# Reading an antibody interface with a phage tail assembly protein

The target is a phage tail assembly protein from Serratia: MSYPANTKEIKFYSPLTLENGSQLTSVLMREPLVRDRIEFSRMKGNDLENEVAMIANLCNMNVADVERLTSADFSQLEDMFNDFLLPPDKREKSTSSEG

The starting design is an antibody Fv: VH: QVQLQQSDAELVKPGASVKISCKASGYDITDDSMHWAKQKPEQGLEWIGYIFPFKDTIKYNEKFKGKATLTADKSSSTAYMQLNSLTSEDSAVYFCKRGKNGHWGQGTTLTVSS VL: DIQMTQSPASLSVSVGETVTITCRASENILIALAWYQQKQGKSPQLLVYAASILADGVPSRFSGSGSGTQYSLKINSLQSEDFGSYYCQHLFQPPYTFGGGTRLEIK

Backbone model:
């Protein structure tokens, strides 16, 4: 809980079984820092690859595990990530996701 | 080779609608957002919005909400922009662009003339 | 919305000269800035992304720089194929607005 940490919980519809056999039922996504946003801008991949890498970092997940999420669960992470890119007063809750 | 092939120029009357296509080849369109931009003669570029076909995430420039509708057909690898209630102010060249840092389509000229 | 103020609007220069084009953002865009070249009758082409990274195939006489709200595109030793229009665009948060453009003309 250190400064300036904003984190949001995302509960998965389909828990992910990790390599060690444990289940991941939810994750915390931290708000991107200046460093994270700069690194995201510099990424050379396509948009999906770059988004997966950034989300993995913000959620403290391995990229390989993010790639094993269902499309619906990844979409929840993507919605939260995109919401964090807005100023706090313009953000929406994940309850009203639209394109 | 990655290509974005846009539909042919359109000449339409005020009040009509038009649907501009942008066919992608050389990549899976679910891997990148598809952006759209407007350029009037002798004027700069305006960003219209994007669609990210992975889960059909759409963002619009507020100026174009209600004017433009973005869609994608993953099976044909084609993105579309429909423009409604056309006026002469909609006469422009419209571009699609692959992702934030990708290639542009060749442009589609729209002429709205009474 | 973040506004991009690009200058100059036009510039008349000779082959071999060095040109600098600037863009100012109304808010900090944290290097999320691209530069495009558009030749007459053609679509724009990416030159620079993330303020300073050259796109593949772009000649090294092009360079981008800047941070915060101030960004520049520099063209060293201008070549005849460099004439045309140049645009910046921020990619920080929607809407992803463009600068007003710079028309680079042969003197």
């Amino acid at each position: 809980m250190s400064y300036p940490a904003n984190t949001k919980e995302i509960k998965f519809y389909s828990p992910l079984t990790l390599e060690n056999g444990s289940q991941l039922t939810s994750v915390l996504m931290r708000e991107p820092l200046v460093r994270d946003r700069i690194e995201f801008s510099r990424m050379k991949g396509n948009d999906l690859e770059n988004e997966v890498a950034m989300i993995a970092n913000l959620c403290n997940m391995n990229v390989a595990d993010v790639e094993r999420l269902t499309s619906a669960d990844f979409s929840q992470l993507e919605d939260m990530f995109n919401d964090f890119l807005l100023p706090p007063d313009k953000r929406e809750k994940s309850t009203s996701s639209e394109g | 080779q990655v290509q974005l092939q846009q539909s042919d120029a359109e000449l339409v009357k005020p009040g009509a609608s038009v649907k501009i296509s942008c066919k992608a080849s050389g990549y899976d369109i679910t891997d990148d957002s598809m952006h759209w931009a407007k350029q009037k003669p002798e004027q700069g570029l305006e960003w219209i919005g994007y669609i990210f076909p992975f889960k059909d995430t759409i963002k619009y420039n507020e100026k174009f909400k209600g004017k433009a509708t973005l869609t994608a057909d993953k099976s044909s690898s084609t993105a579309y922009m429909q423009l409604n209630s056309l006026t002469s102010e909609d006469s422009a060249v419209y571009f699609c662009k692959r992702g934030k840092n990708g290639h542009w389509g060749q442009g589609t000229t729209l002429t709205v003339s009474s | 919305d973040i506004q991009m103020t690009q200058s100059p609007a036009s510039l008349s220069v000779s082959v071999g000269e060095t040109v600098t084009i600037t863009c100012r953002a109304s808010e900090n865009i944290l290097i999320a800035l691209a530069w495009y070249q558009q030749k007459q009758g053609k679509s724009p082409q990416l030159l620079v992304y993330a303020a300073s990274i050259l796109a593949d195939g772009v000649p090294s006489r092009f360079s981008g720089s800047g941070s915060g709200t101030q960004y520049s595109l520099k063209i060293n030793s201008l070549q005849s194929e460099d004439f045309g229009s140049y645009y910046c665009q921020h990619l920080f948060q929607p809407p992803y607005t463009f600068g007003g453009g710079t028309r680079l003309e042969i003197k």

Every structure and binding outcome here is predicted by computation, and none is measured. Numbering runs sequentially along each chain.

The heavy-chain CDR-H1 loop hydrogen-bonds to target D47 and L48, while CDR-H2 lays two phenylalanines around target L48 and reaches acidic E78 and D79 with a lysine. The light-chain loops cover the target helix running from V34 to R42. Each mutant is compared with the parent, meaning the best design so far.

## The light chain along the target helix

Problem: Light-chain A50 rests against target S41 and R42. What does A50R do to binding?

Solution: It greatly weakens predicted binding, and no reliable pose emerges. Arginine probably cannot fit where a methyl group sits, and it brings positive charge toward target R42.

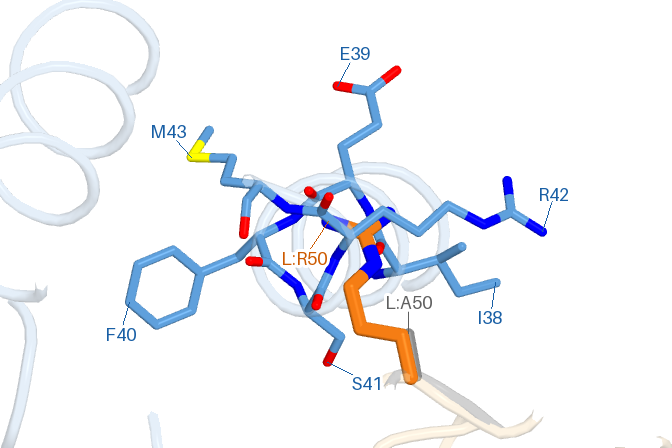
Light-chain A50R is overlaid on the parent's pose near target S41 and R42, with the old side chain gray, the new one orange and target residues blue. Each close-up shows one of several predicted models, with close polar atoms joined by dashes; the description keeps to bonds found in a majority of the models.

Problem: Light-chain I31 touches target I38 and R42. In what direction, if any, would I31L move binding?

Solution: Downward, by prediction. Leucine keeps target I38 but loses R42. The two side chains are isomers, so the position of the branch probably decides whether both neighbors are reached.

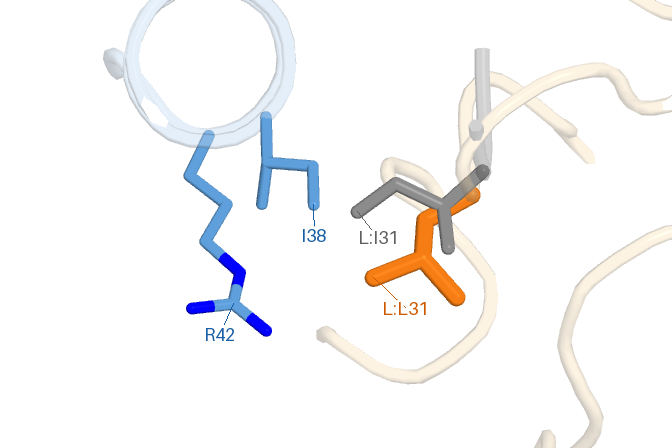
Light-chain I31L is shown with target I38 and R42.

## The heavy chain around target D47

Problem: Heavy-chain F52 lies against target D47 and L48. Would ordering F52Y give us a better binder?

Solution: No, a worse one is predicted. Tyrosine keeps target D47 and hydrogen-bonds to E51, but leaves L48, and heavy-chain D31 loses its backbone bond to target D47. The new polar contact apparently does not repay the lost hydrophobic packing.

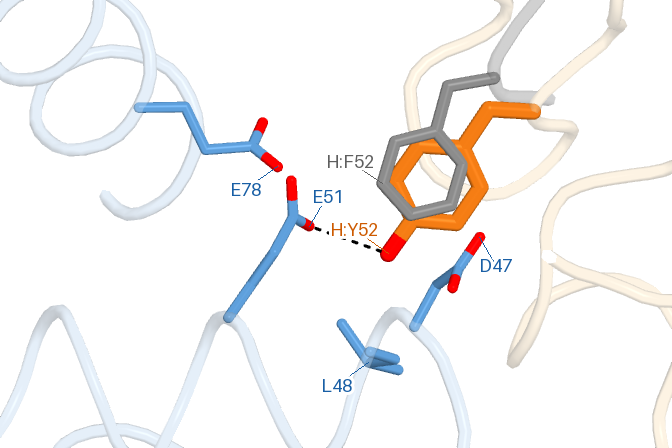
Heavy-chain F52Y is shown with target D47, L48 and E51.

Problem: Heavy-chain D32 touches target N46 and D47 and hydrogen-bonds to the D47 backbone, despite their like charges. Should we expect D32L to boost binding?

Solution: No, expect a steep decline, with no dependable placement of the antibody. Leucine removes the repulsion, but its side chain cannot hydrogen-bond. That bond plausibly matters more than the charge mismatch.

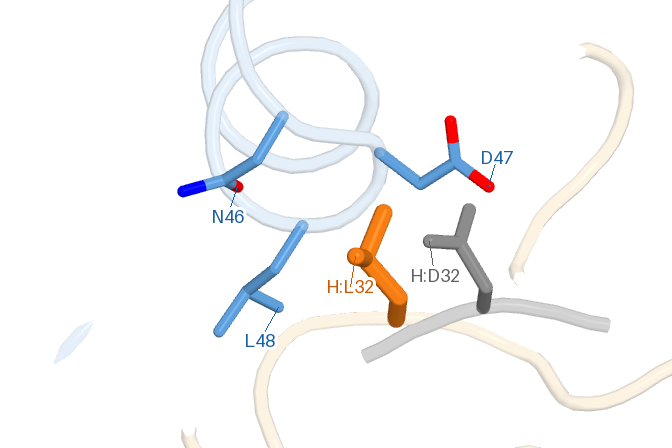
Heavy-chain D32L is shown with target N46, D47 and L48.

Problem: Heavy-chain K100, in CDR-H3, only grazes target F40 and D47. Would K100S be a step backward?

Solution: Yes, predicted binding worsens. Serine brushes only target D47, and the backbone bond from heavy-chain D31 to that residue disappears. Such faint contacts explain little, though lysine may help offset the nearby negative charges.

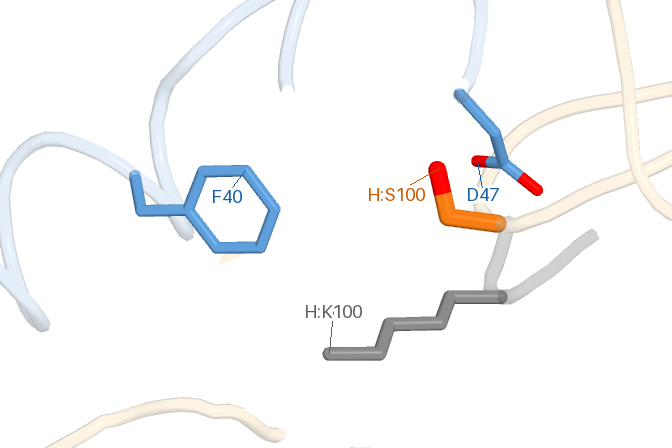
Heavy-chain K100S is shown with target F40 and D47.

## CDR-H2 and target E78

Problem: Heavy-chain K55 touches target S75 and forms salt bridges with E78 and D79. What does K55S do to binding?

Solution: It strengthens predicted binding, and this mutant becomes the parent. Serine keeps target S75 and hydrogen-bonds to E78, as heavy-chain T57 now does too. Heavy-chain F52 trades target D47 for E51 and E78. Exposed salt bridges often contribute little because water competes for the charges, and the shorter side chain may let the loop settle more snugly.

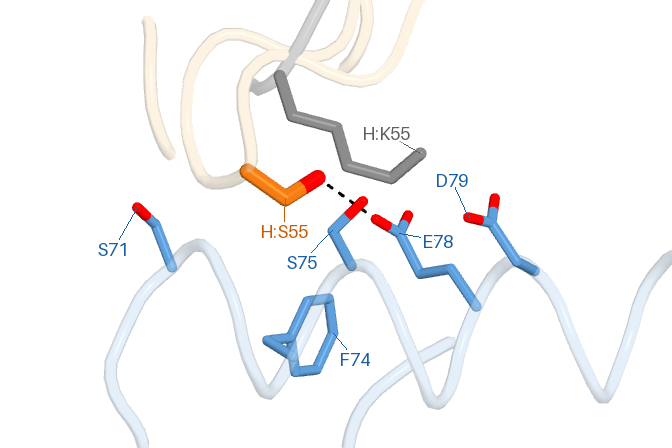
Heavy-chain K55S is shown with target S75, E78 and D79.

Problem: Heavy-chain F52 now sits against target L48, E51 and E78. Which way, if any, would F52W move binding?

Solution: Downward, in the prediction. Tryptophan keeps those neighbors and adds target D47 and F74, so the contacts alone do not explain the loss. The larger ring may crowd the site.

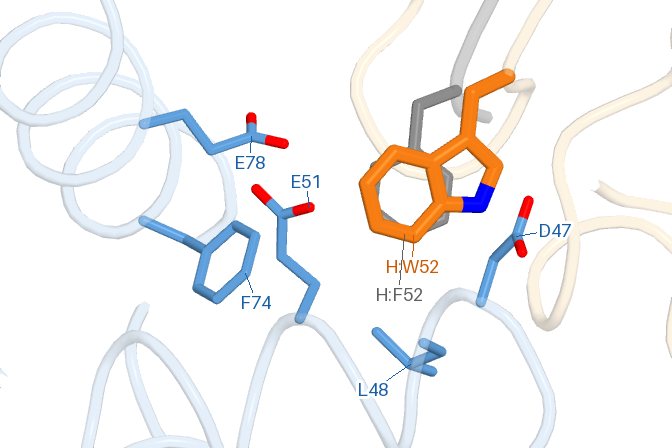
Heavy-chain F52W is shown with target D47, L48, E51, F74 and E78.

Problem: Heavy-chain S55 touches target S75 and hydrogen-bonds to E78. Would ordering S55P give us a better binder?

Solution: No, a far worse one is predicted, with no convincing pose. Proline has neither a hydroxyl nor a backbone NH to offer, and its ring may bend the loop out of shape.

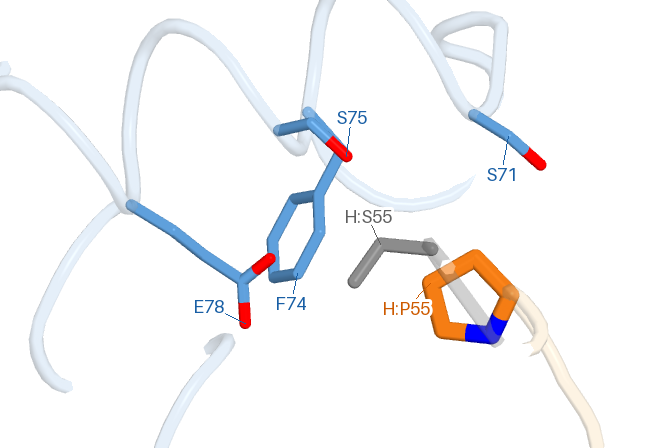
Heavy-chain S55P is shown with target F74, S75 and E78.

## CDR-H3 and CDR-L1

Problem: Heavy-chain G99 makes only glancing contact with target D47. Should we expect G99R to boost binding?

Solution: No, expect a large decline, and the complex can no longer be placed with confidence. Although target D47 offers an opposite charge, there may be no room for arginine, or the loop may need the backbone freedom of glycine.

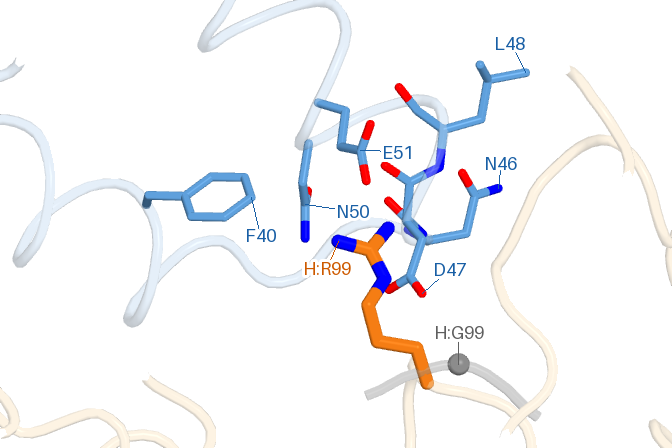
Heavy-chain G99R is overlaid on the parent's pose near target F40, D47 and E51.

Problem: In the parent, light-chain L30 leans on target V34 and R37. Would L30Y be a step backward?

Solution: No, the prediction is more like standing still, and the parent keeps leucine. Tyrosine contacts only target V34, where its ring presumably supplies a comparable nonpolar surface.

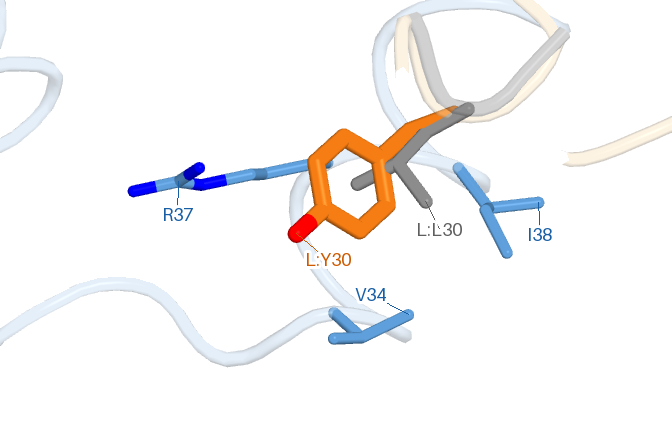
Light-chain L30Y is shown with target V34, R37 and I38.

Problem: Take the same light-chain L30, against target V34 and R37. What does L30R do to binding?

Solution: It sharply weakens predicted binding and leaves the pose uncertain. Since bulky tyrosine is tolerated, charge is a likelier cause than size: arginine would face hydrophobic V34 and positive R37 on the target.

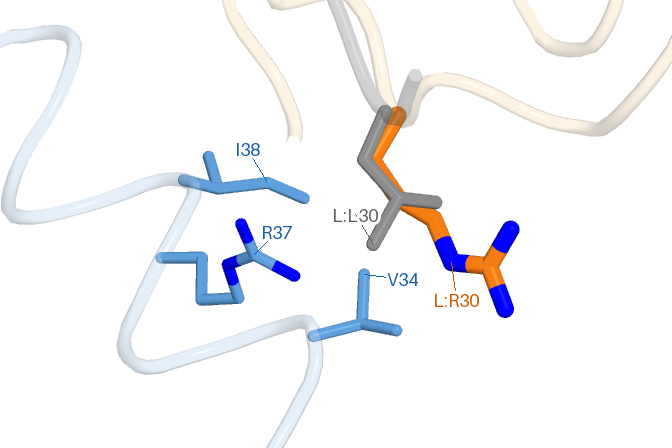
Light-chain L30R is shown with target V34, R37 and I38.

## CDR-H1 and CDR-L2

Problem: Heavy-chain S33 hydrogen-bonds to target D47 through both its backbone and its side chain. In what direction, if any, would S33F move binding?

Solution: Predicted binding moves downward. The antibody adopts a different pose, with the phenylalanine against target M43, A53 and V63. Swapping a hydroxyl for a large ring probably spoils the fit around target D47, and the alternative site does not make up for it.

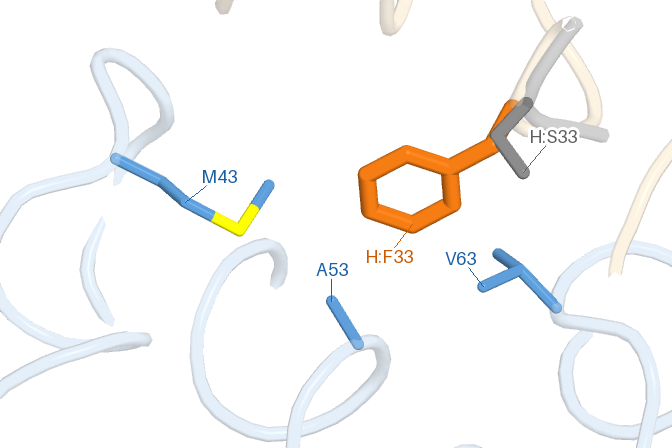
Heavy-chain S33F is shown with target M43, A53 and V63, the parent overlaid on the mutant's pose.

Problem: Return to light-chain A50, beside target S41 and R42. Would ordering A50D give us a better binder?

Solution: No, a much worse one is predicted, without a trustworthy pose. Aspartate might seem to complement target R42, yet both charges now fail here. The likely lesson is that this spot is too tight for a larger, charged group.

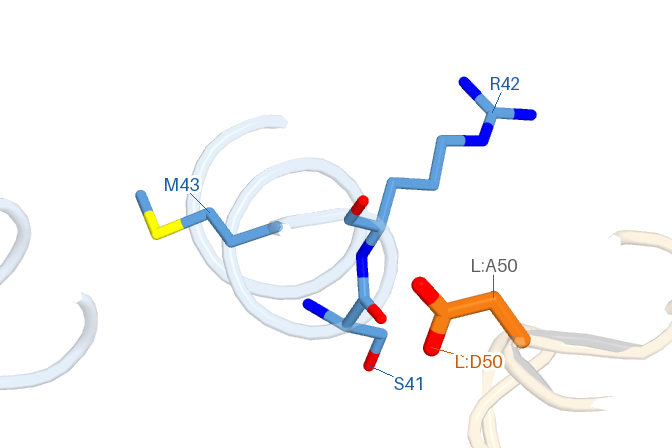
Light-chain A50D is overlaid on the parent's pose near target S41, R42 and M43.

Problem: Light-chain S52, in the same loop, has no consistent contact with the target. Should we expect S52D to boost binding?

Solution: Yes, a boost is predicted, and the substitution is carried forward. Aspartate forms a salt bridge with target R42, probably from a roomier position where it can stay partly hydrated. Heavy-chain D31 loses its backbone bond to target D47 here too, so that bond alone does not decide an outcome.

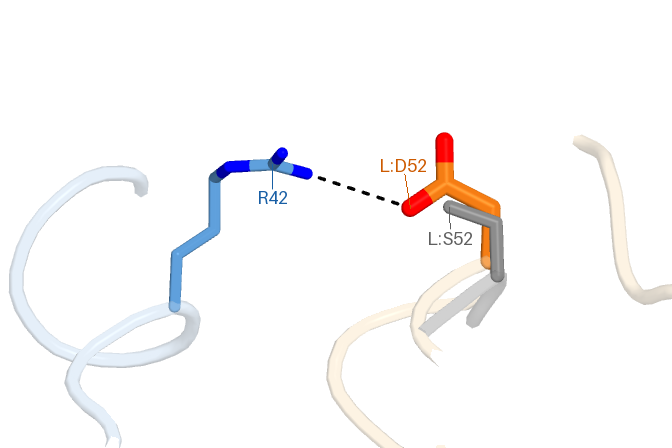
Light-chain S52D is shown with target R42.

## CDR-L3 and the region of target L85

Problem: Light-chain Q93 just brushes target L85. Would Q93Y be a step backward?

Solution: No, it is a predicted step forward, and this mutant becomes the parent. Tyrosine lies against target L86 and P87, a nonpolar surface that suits an aromatic ring. Elsewhere, light-chain D1 gains a salt bridge with target K90, light-chain Y49 hydrogen-bonds to target K44, and heavy-chain D31 regains its backbone bond to target D47. The benefit may come from both the ring's packing and these wider adjustments.

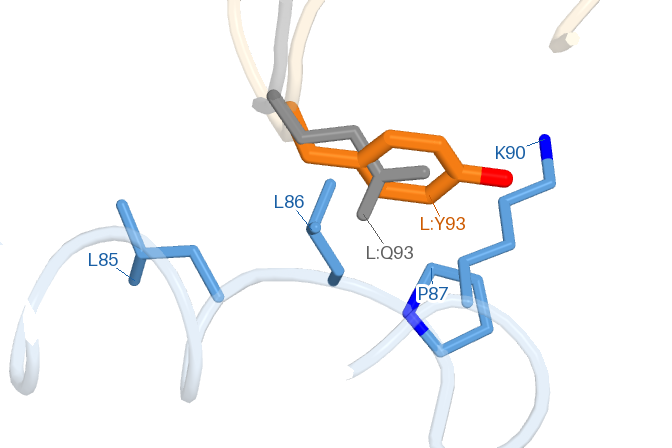
Light-chain Q93Y is shown with target L85, L86, P87 and K90.

## CDR-H2 beside target F74

Problem: Heavy-chain F54 nestles against target L48 and F74. What does F54Y do to binding?

Solution: Nothing notable; predicted binding holds steady, and the parent keeps phenylalanine. Tyrosine retains both contacts, and heavy-chain S55 now touches target F74. The ring seems to do the work, with the hydroxyl merely accommodated.

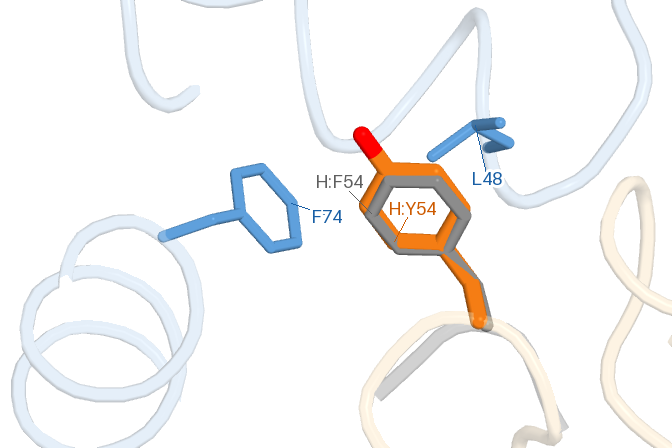
Heavy-chain F54Y is shown with target L48 and F74.

Problem: Heavy-chain S55 hydrogen-bonds to target E78 in the parent. Which way, if any, would S55F move binding?

Solution: Far downward, by prediction, and no clear pose remains. Phenylalanine cannot make that bond and probably forces a bulky nonpolar group against the acid. Serine also outperforms lysine and proline here, which suggests a need for something small and polar.

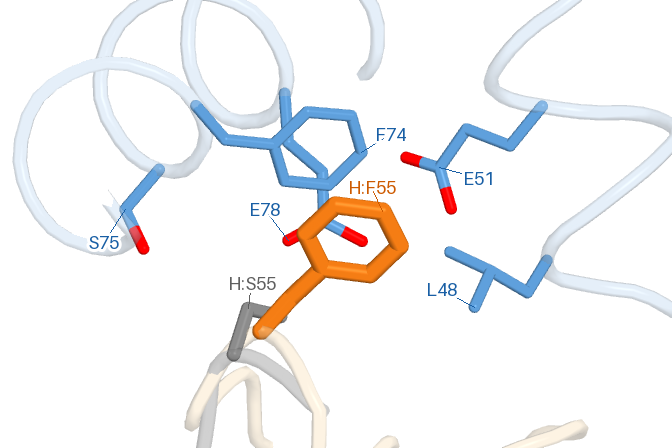
Heavy-chain S55F is overlaid on the parent's pose near target F74, S75 and E78.

## The whole interface

The best design carries heavy-chain K55S with light-chain S52D and Q93Y. It is predicted to bind far better than the start, and its interface is modelled with confidence.

Its sequence is: VH: QVQLQQSDAELVKPGASVKISCKASGYDITDDSMHWAKQKPEQGLEWIGYIFPFSDTIKYNEKFKGKATLTADKSSSTAYMQLNSLTSEDSAVYFCKRGKNGHWGQGTTLTVSS VL: DIQMTQSPASLSVSVGETVTITCRASENILIALAWYQQKQGKSPQLLVYAADILADGVPSRFSGSGSGTQYSLKINSLQSEDFGSYYCQHLFYPPYTFGGGTRLEIK

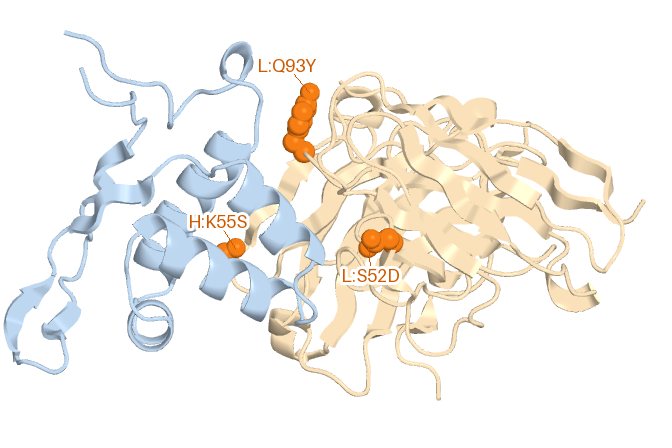
The final complex has the target in pale blue, the binder in pale orange and the side chains that differ from the start as orange spheres.

What does this target want from a binder? Around target D47, the predictions favor the hydrogen bonds of heavy-chain D31, D32 and S33, with G99 and K100 preserved in CDR-H3. Over target L48 they favor aromatic rings: phenylalanine at heavy-chain 52, and phenylalanine or tyrosine at 54. Target E78 is well served by the small hydroxyl side chains of heavy-chain S55 and T57.

Along the target helix, the predictions favor a hydrophobic or aromatic residue at light-chain 30, isoleucine at 31 and alanine at 50. They also favor an acid at light-chain 52 to meet target R42, and tyrosine at light-chain 93 to cover target L86 and P87.

They argue against larger charged residues at light-chain 50, arginine at light-chain 30 or heavy-chain 99, bigger aromatics at heavy-chain 52, and nonpolar replacements at heavy-chain 32, 33 and 55.